# Changes to a minibinder against a Victivallis vadensis thermonuclease family protein

The target was a thermonuclease family protein from Victivallis vadensis.

Target sequence: MLWIHDGDTVSVAAPNGLWFKVRLWGVDAPELDQPGGRDSMMALIRLVGRKQVTIDIKDRDRYGRLVGVIIYRKKDINLEMLKLGQAWYYKQYAPKQKSYAEAEAEAREKRRGLWSESDPVAPWEWRKQQRQKKKPDTPKMERPAGELVKPAA

Starting binder sequence: QGVRFNLNNPYLLQFILENSPELAEEFKRQTGKDPRELTKEDIAIARRIIRAYERKHGIKFLYFSDQ

Folding the sequences together gives this model.
């Protein structure tokens, strides 16, 4: 079972009760409370919701979370999010991914999704701005392992 | 809604074993290693351990892509 949290984070529930999050490799989507965040989440839902997908785990972050590429019918879904203008290429994490850079550039040129706005704020800048408004006593928001969400009707 | 995983590197297997004490114990018994020491060379052994567990318990732990 696959649950979409936002444009770059999903949860997977295994038949044996093991439950874990996977972050989309090489991209950074707007936060849900950020302009474009809901559109980004909905784009990922449309791309992979109720579909049989393969996940290619590429890495683990320092918190033990898995980082991967979602594949559907041989399509790289992380790349598709960039093509749709629904995420930023995260060059700092994936510096040699030319196809991701090209997909973002095309989405910018064609003013798709996020790029249809005059001055979209990158998620890393958004997070920085939010920390400056709220002192960093942000709770450790481990997207809970036990958080199961109802399937979409 | 099916989710399958590629096993091209050790990260998923490390995660599975870290969160499954019976698998971690069997991995240590066969290799002398804790799950965090799992490398690319251990993927075949770790995969066999998981499949044996699935057969023993009549379950499908995770769905792996055929590669």

Every structure and effect reported here came from computational prediction, not measurement.

## 1. R4Y and K60P

R4Y with K60P, compared with the starting design, was predicted to enhance affinity for the target. On the binder's strand, Tyr4 kept the backbone hydrogen bonds to target Val53 and Ile55 and added packing against Gln52 and Thr54. In a binder loop, Pro60 settled against target Pro15, which lysine had only grazed.

Binder Asn9 also gained packing on target Ile57 and binder Gln14 a hydrogen bond to target Arg60, while binder Asn6 lost its contacts. Either new ring may have helped by covering more surface. This variant became the parent.

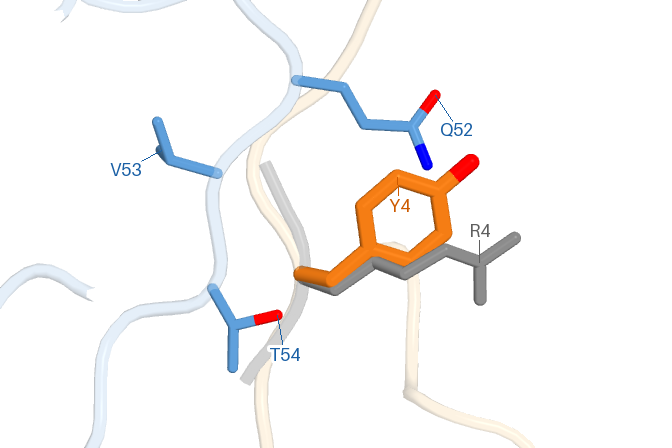
R4Y, with the old side chain in gray, the new one in orange, and target Gln52, Val53 and Thr54 in blue. Only one of the repeated predictions is pictured each time, with dashes for its possible hydrogen bonds; the text follows the consensus of the predictions, so the two can differ.

## 2. Y4T and P60V

What Y4T and P60V produced was weaker predicted binding than the parent's. Binder Thr4 kept the strand pairing and hydrogen-bonded to target Thr54, but the tyrosine's packing was gone. Binder Val60 still met target Pro15, although its neighbors Ile59 and Phe61 left target Asn16. Binder Asn6 regained its contacts, apparently too little to offset these losses.

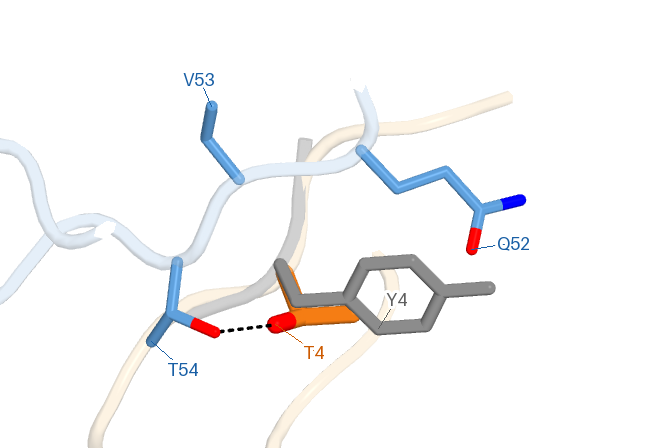
Y4T beside target Gln52, Val53 and Thr54.

## 3. Y4K and F15A

The variant with Y4K and F15A, set against the parent, was a weaker binder in the prediction. Binder Lys4 retained only the backbone hydrogen bonds. In the binder's first helix, Ala15 still touched target Phe20 and Leu66 but no longer reached Arg60, and binder Phe5 lost target Phe20. Removing either aromatic ring could have thinned the packing.

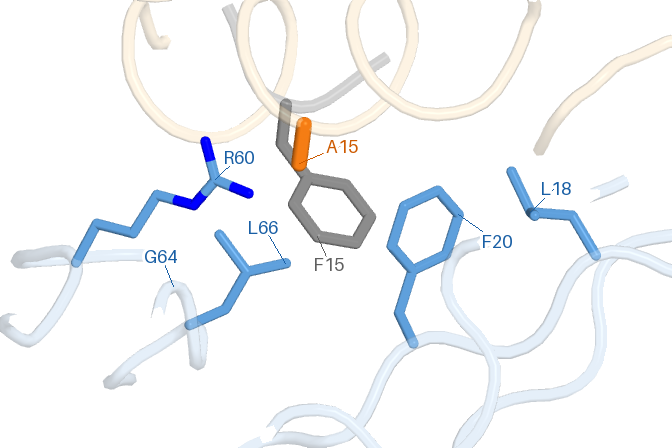
F15A among target Leu18, Phe20, Arg60, Gly64 and Leu66.

## 4. L12A and F61Y

The changes were L12A and F61Y, and the computed hold on the target was far looser than the parent's. Binder Leu12 had only brushed target Ile57 and Leu66 from the first helix, while binder Phe61 had rested on target Asn16 from a loop. The variant could not be placed reliably on the target, so no new contacts explained the result. Leu12 may have supported the binder's own fold, or the added hydroxyl may have fitted poorly.

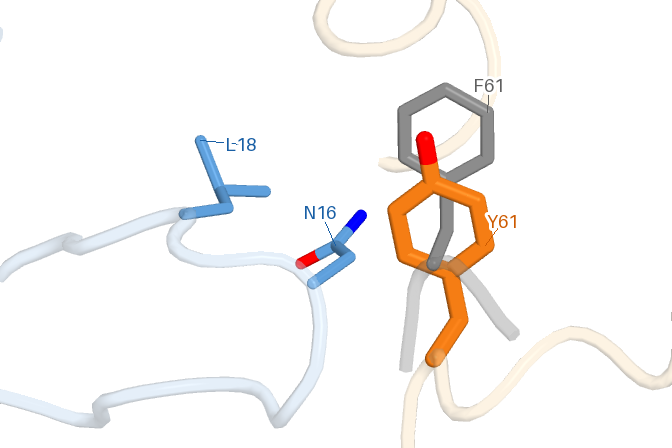
F61Y near target Asn16 and Leu18.

## 5. E18H and P60M

For E18H and P60M, the consequence was that predicted binding worsened greatly from the parent's. In the binder's first helix, Glu18 had formed a salt bridge with target Arg60, which the largely neutral histidine scarcely reached. Binder Met60 stayed on target Pro15 and added a backbone hydrogen bond to Asn16, but binder Ile59 and Phe61 lost their packing there. The missing charge pair was a plausible cause, as was a loop no longer stiffened by proline.

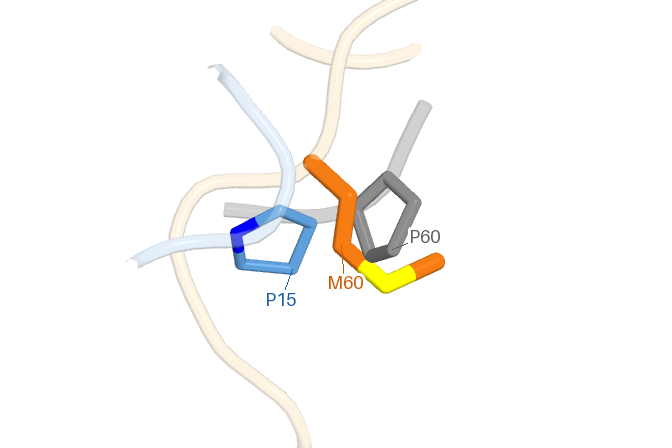
P60M next to target Pro15.

## 6. G2N and L62W

G2N with L62W was predicted to reduce affinity relative to the parent. Binder Asn2 made the same backbone hydrogen bond to target Val53 as glycine had. In the binder's C-terminal loop, Trp62 kept target Ala14 but lay against Leu18 instead of Phe20. The indole may have been too bulky for the leucine's space, though a cost from replacing the flexible glycine was also possible.

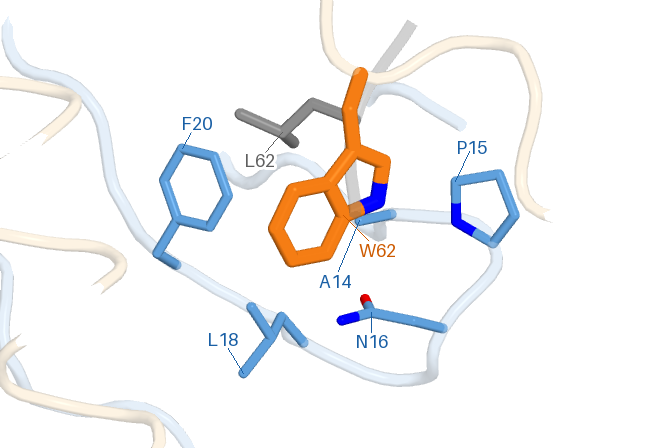
L62W with target Ala14, Pro15, Asn16, Leu18 and Phe20.

## 7. F5L and Y11K

What F5L and Y11K yielded in the model was weaker binding than the parent's. On the binder's strand, Phe5 had spanned target Val12, Phe20, Ile55 and Ile57, whereas leucine reached only Phe20 and Ile55. In the first helix, binder Lys11 formed a salt bridge with target Asp59 but gave up the tyrosine's packing on Lys58. The new charge pair seemingly did not repay the lost packing.

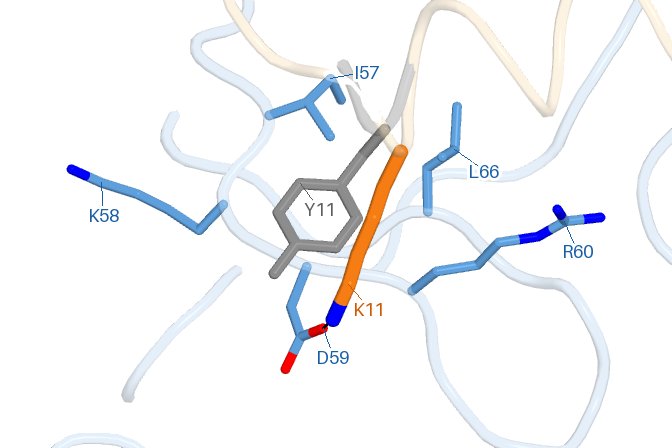
Y11K alongside target Lys58, Asp59 and Arg60.

## 8. Y11F and Q14F

The variant carrying Y11F and Q14F was modelled as a weaker binder than the parent. Binder Phe11 covered target Lys58, Asp59 and Arg60 as tyrosine had. One helical turn along, binder Phe14 replaced a hydrogen bond to target Arg60 with packing, and binder Phe15 lost touch with that arginine. Arg60 may have been better served by a polar partner, although the missing tyrosine hydroxyl could also have mattered.

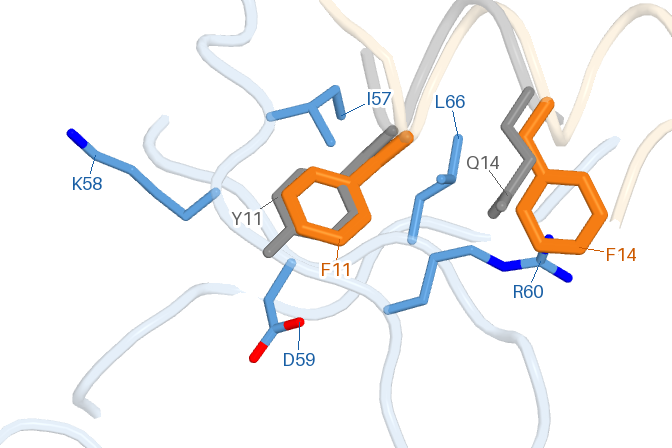
Y11F and Q14F with target Ile57, Lys58, Asp59, Arg60 and Leu66.

## 9. Y11Q and L12M

With Y11Q and L12M as the changes, the predicted hold on the target was looser than the parent's. Binder Met12 reached target Phe20, Ile57 and Leu66, engaging more than leucine had. However, binder Gln11 lost target Lys58, and binder Asn9 stopped packing against target Ile57. The extra hydrophobic contact may have been outweighed by the loss of the neighboring ring.

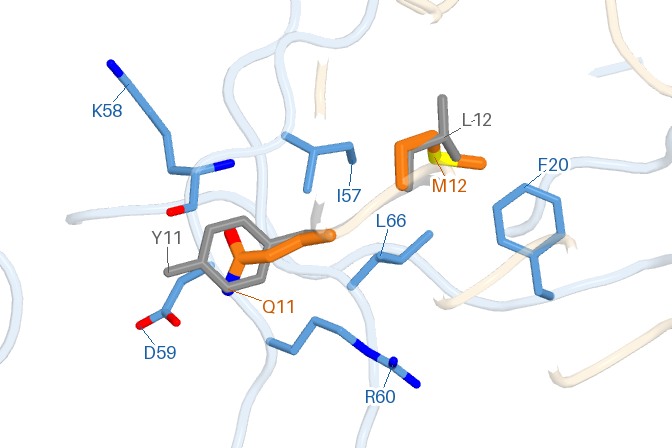
Y11Q and L12M facing target Phe20, Ile57, Lys58, Asp59, Arg60 and Leu66.

## 10. F5I and Q14V

In the case of F5I and Q14V, computed binding worsened sharply against the parent. Binder Ile5 held only target Phe20, abandoning Val12, Ile55 and Ile57. Binder Val14 could not make glutamine's hydrogen bond and hardly met target Arg60. The shorter, branched side chains probably left both a hydrophobic patch and a charged group less well satisfied.

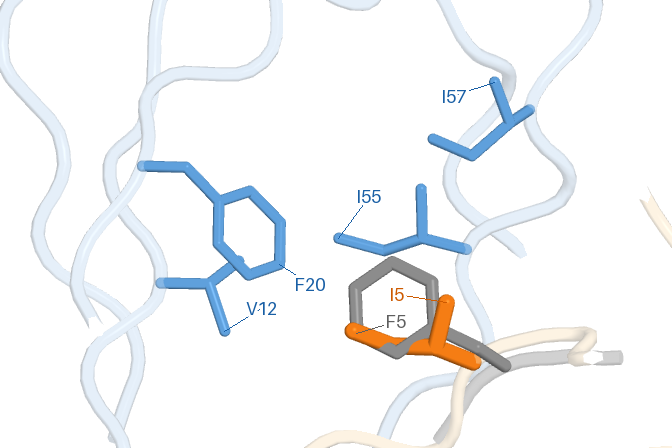
F5I amid target Val12, Phe20, Ile55 and Ile57.

## 11. F15E and F61S

F15E with F61S, compared with the parent, was predicted to reduce affinity greatly. Binder Glu15 gained a salt bridge to target Arg60, but its charge now lay against hydrophobic Phe20 and Leu66, where shedding water was probably costly. Binder Ser61 made no stable contact, and the surrounding loop shifted. Binder Ile59, Pro60 and Leu62 lost target Asn16, Pro15 and Phe20, respectively, though Leu62 picked up Pro15.

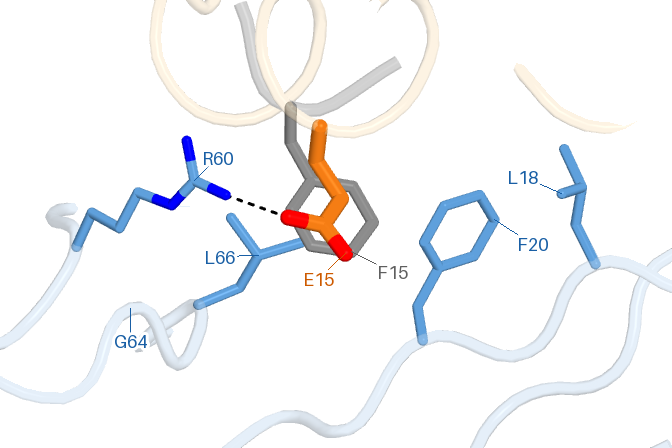
F15E among target Leu18, Phe20, Arg60, Gly64 and Leu66.

## 12. N9S and I59Q

What N9S and I59Q produced was far tighter predicted binding than the parent's. In the loop before the first helix, binder Ser9 packed against target Ile57 and hydrogen-bonded to its backbone, just as asparagine had. Binder Gln59 lay on target Pro15, whereas isoleucine had lain on Asn16. Binder Pro60 and Phe61 eased off target Pro15 and Asn16, respectively.

These contacts did not explain so large a gain, though the smaller serine may have made its hydrogen bond with less strain. This variant became the parent, with R4Y and K60P still in place.

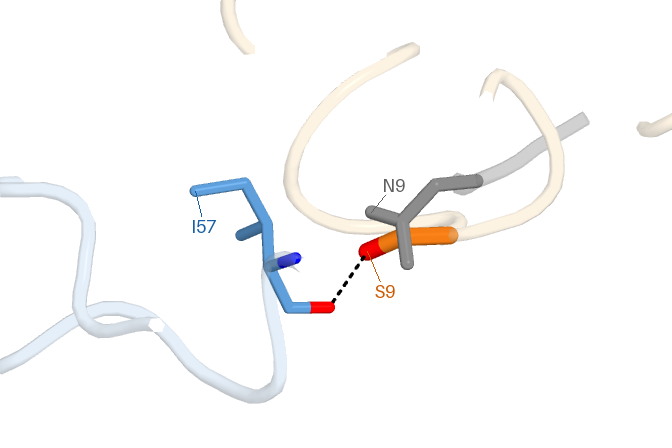
N9S beside target Ile57.

## 13. S9Y and S65T

The variant with S9Y and S65T, set against the new parent, was a far weaker binder in the model. Binder Tyr9 lost both the hydrogen bond and the packing at target Ile57 and found no lasting replacement. Near the binder's C-terminus, Thr65 met target Thr54 more fully than serine had. The likeliest reading was that a large ring could not fit where Ser9 had approached the target's backbone.

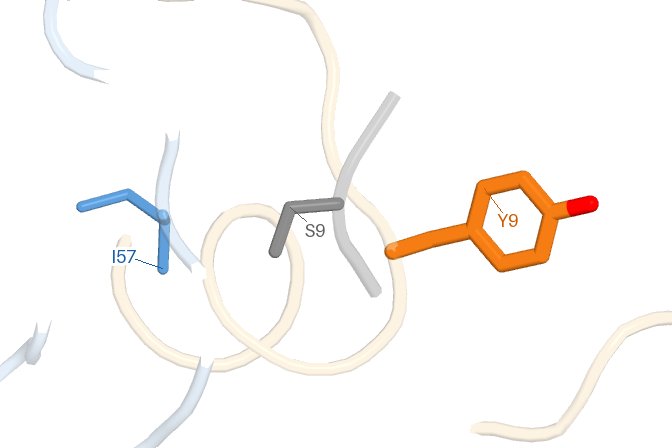
S9Y beside target Ile57.

## 14. Y4R and Q59I

The changes Y4R and Q59I restored two starting residues, and the predicted hold was neither clearly tighter nor looser than the parent's. Binder Arg4 kept the strand pairing but lost target Gln52, while binder Ile59 touched both target Pro15 and Asn16. Unless the two effects cancelled, neither Tyr4 nor Gln59 was essential here, which pointed indirectly to Ser9 for the gain in variant 12. The parent was retained.

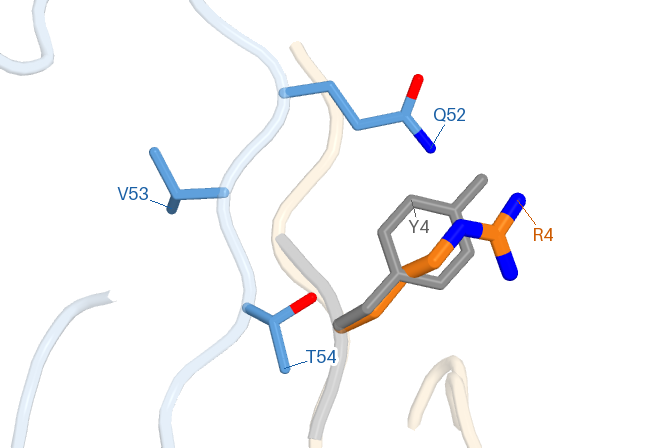
Y4R near target Gln52, Val53 and Thr54.

## 15. L12N and E18A

For L12N and E18A, both in the binder's first helix, modelled binding fell far below the parent's. Binder Leu12 had packed against target Ile57, and binder Glu18 had paired with target Arg60. No dependable arrangement of the complex emerged, so the new contacts were unknown. Both positions had been altered in earlier variants with large predicted losses, suggesting a need for the leucine and the acid, but neither was changed alone.

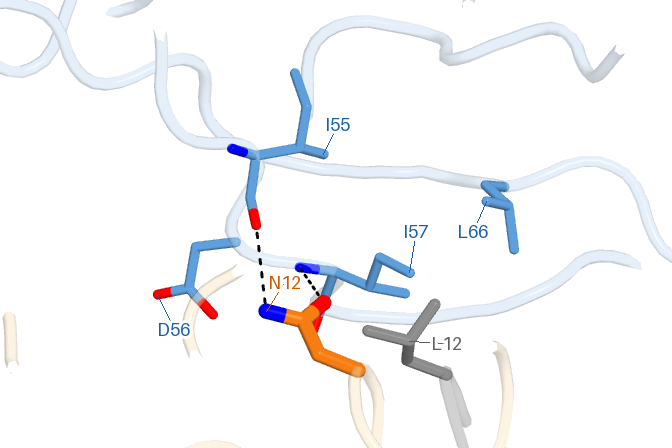
L12N with target Ile55, Asp56, Ile57 and Leu66.

## 16. Y4W and Y11L

Y4W with Y11L was predicted to leave affinity far lower than the parent's. Binder Trp4 kept the strand pairing and leaned on target Thr54 instead of Gln52. Binder Leu11 lost target Lys58, as lysine and glutamine had at this position. Among other shifts, binder Ser9 came away from target Ile57 entirely. A ring at binder position 11 may have helped to seat that adjacent loop, although the tryptophan could have contributed to the loss.

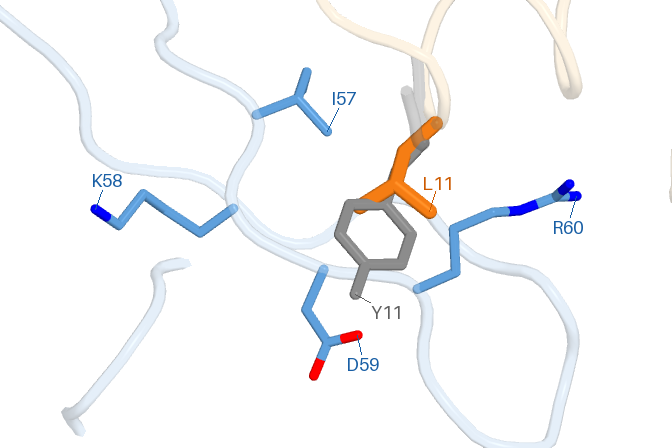
Y11L alongside target Ile57, Lys58, Asp59 and Arg60.

## 17. S9A and P60A

What S9A and P60A gave was much weaker computed binding than the parent's. Binder Ala9 still packed against target Ile57 but had no hydroxyl to bond with its backbone. Binder Ala60 only skimmed the target, while binder Gln59 moved from target Pro15 to Asn16 and binder Phe61 lost target Leu18. The result fitted a role for the serine's hydrogen bond, the proline's rigidity, or both.

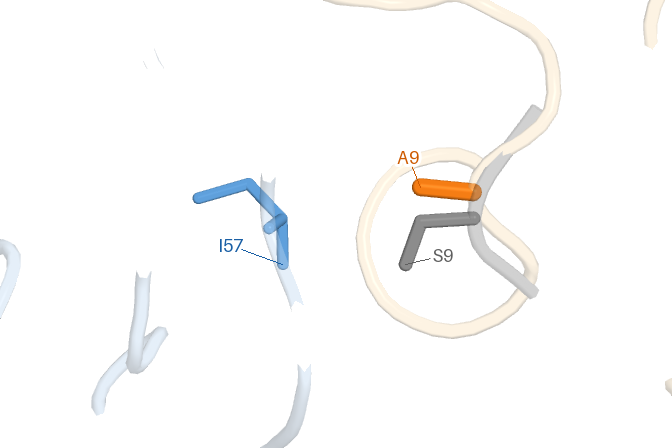
S9A next to target Ile57.

## 18. Q14D and Y53L

The variant with Q14D and Y53L was predicted to be a far weaker binder than the parent. Binder Asp14 turned the hydrogen bond with target Arg60 into a salt bridge. In the binder's third helix, Tyr53 had only grazed target Asn16, and leucine made no persistent contact. These contacts did not account for the drop. Aspartate may have destabilized the first helix, or Tyr53 may have braced the binder internally.

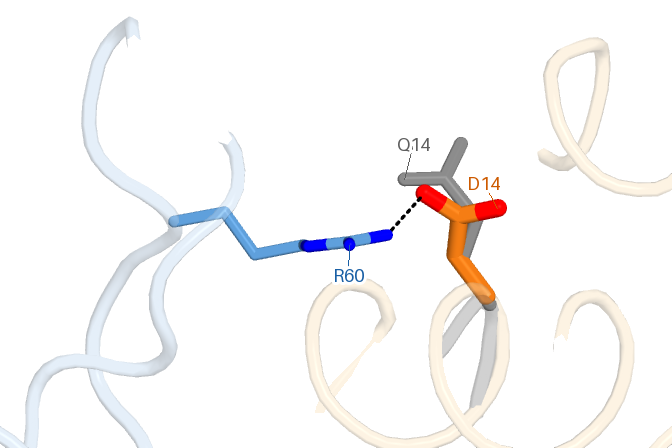
Q14D facing target Arg60.

## The final design and what the target favored

The best design was variant 12, which carried R4Y, N9S, I59Q and K60P. It was predicted to bind far better than the starting design, and its interface was modelled with confidence.

Final binder sequence: QGVYFNLNSPYLLQFILENSPELAEEFKRQTGKDPRELTKEDIAIARRIIRAYERKHGQPFLYFSDQ

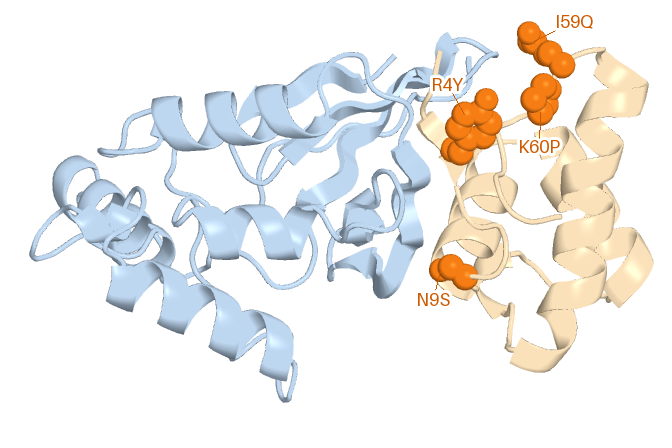
The final complex, with the target in pale blue, the binder in pale orange and the side chains that differ from the start as orange spheres.

Because the changes came in pairs, preferences at single positions remained inferences. The predictions favored a binder whose residues 2 to 6 paired through their backbone with target Val53 and Ile55. From that strand, binder Val3 and an aromatic Phe5 covered the hydrophobic patch of target Leu2, Val12, Phe20, Ile55 and Ile57. Binder position 4 accepted tyrosine or arginine, and position 9 did best with a small serine hydrogen-bonded to the backbone of target Ile57.

In the binder's first helix, the predictions favored Tyr11 across target Lys58 to Arg60, a hydrophobic Leu12 by target Ile57, and Phe15 on target Phe20 and Leu66. A neutral, polar Gln14 and an acidic Glu18 from the same helix engaged target Arg60. The binder's C-terminal loop did best with Pro60, Phe61 and Leu62 beside target Ala14, Pro15, Leu18 and Phe20.

The predictions disfavored variants that removed the rings at binder positions 5, 11 or 15, replaced Leu12 or Glu18, or put bulky rings at positions 9 or 62. They also argued against trading aromatic packing for a new salt bridge, especially where the charge would lie against the target's hydrophobic surface.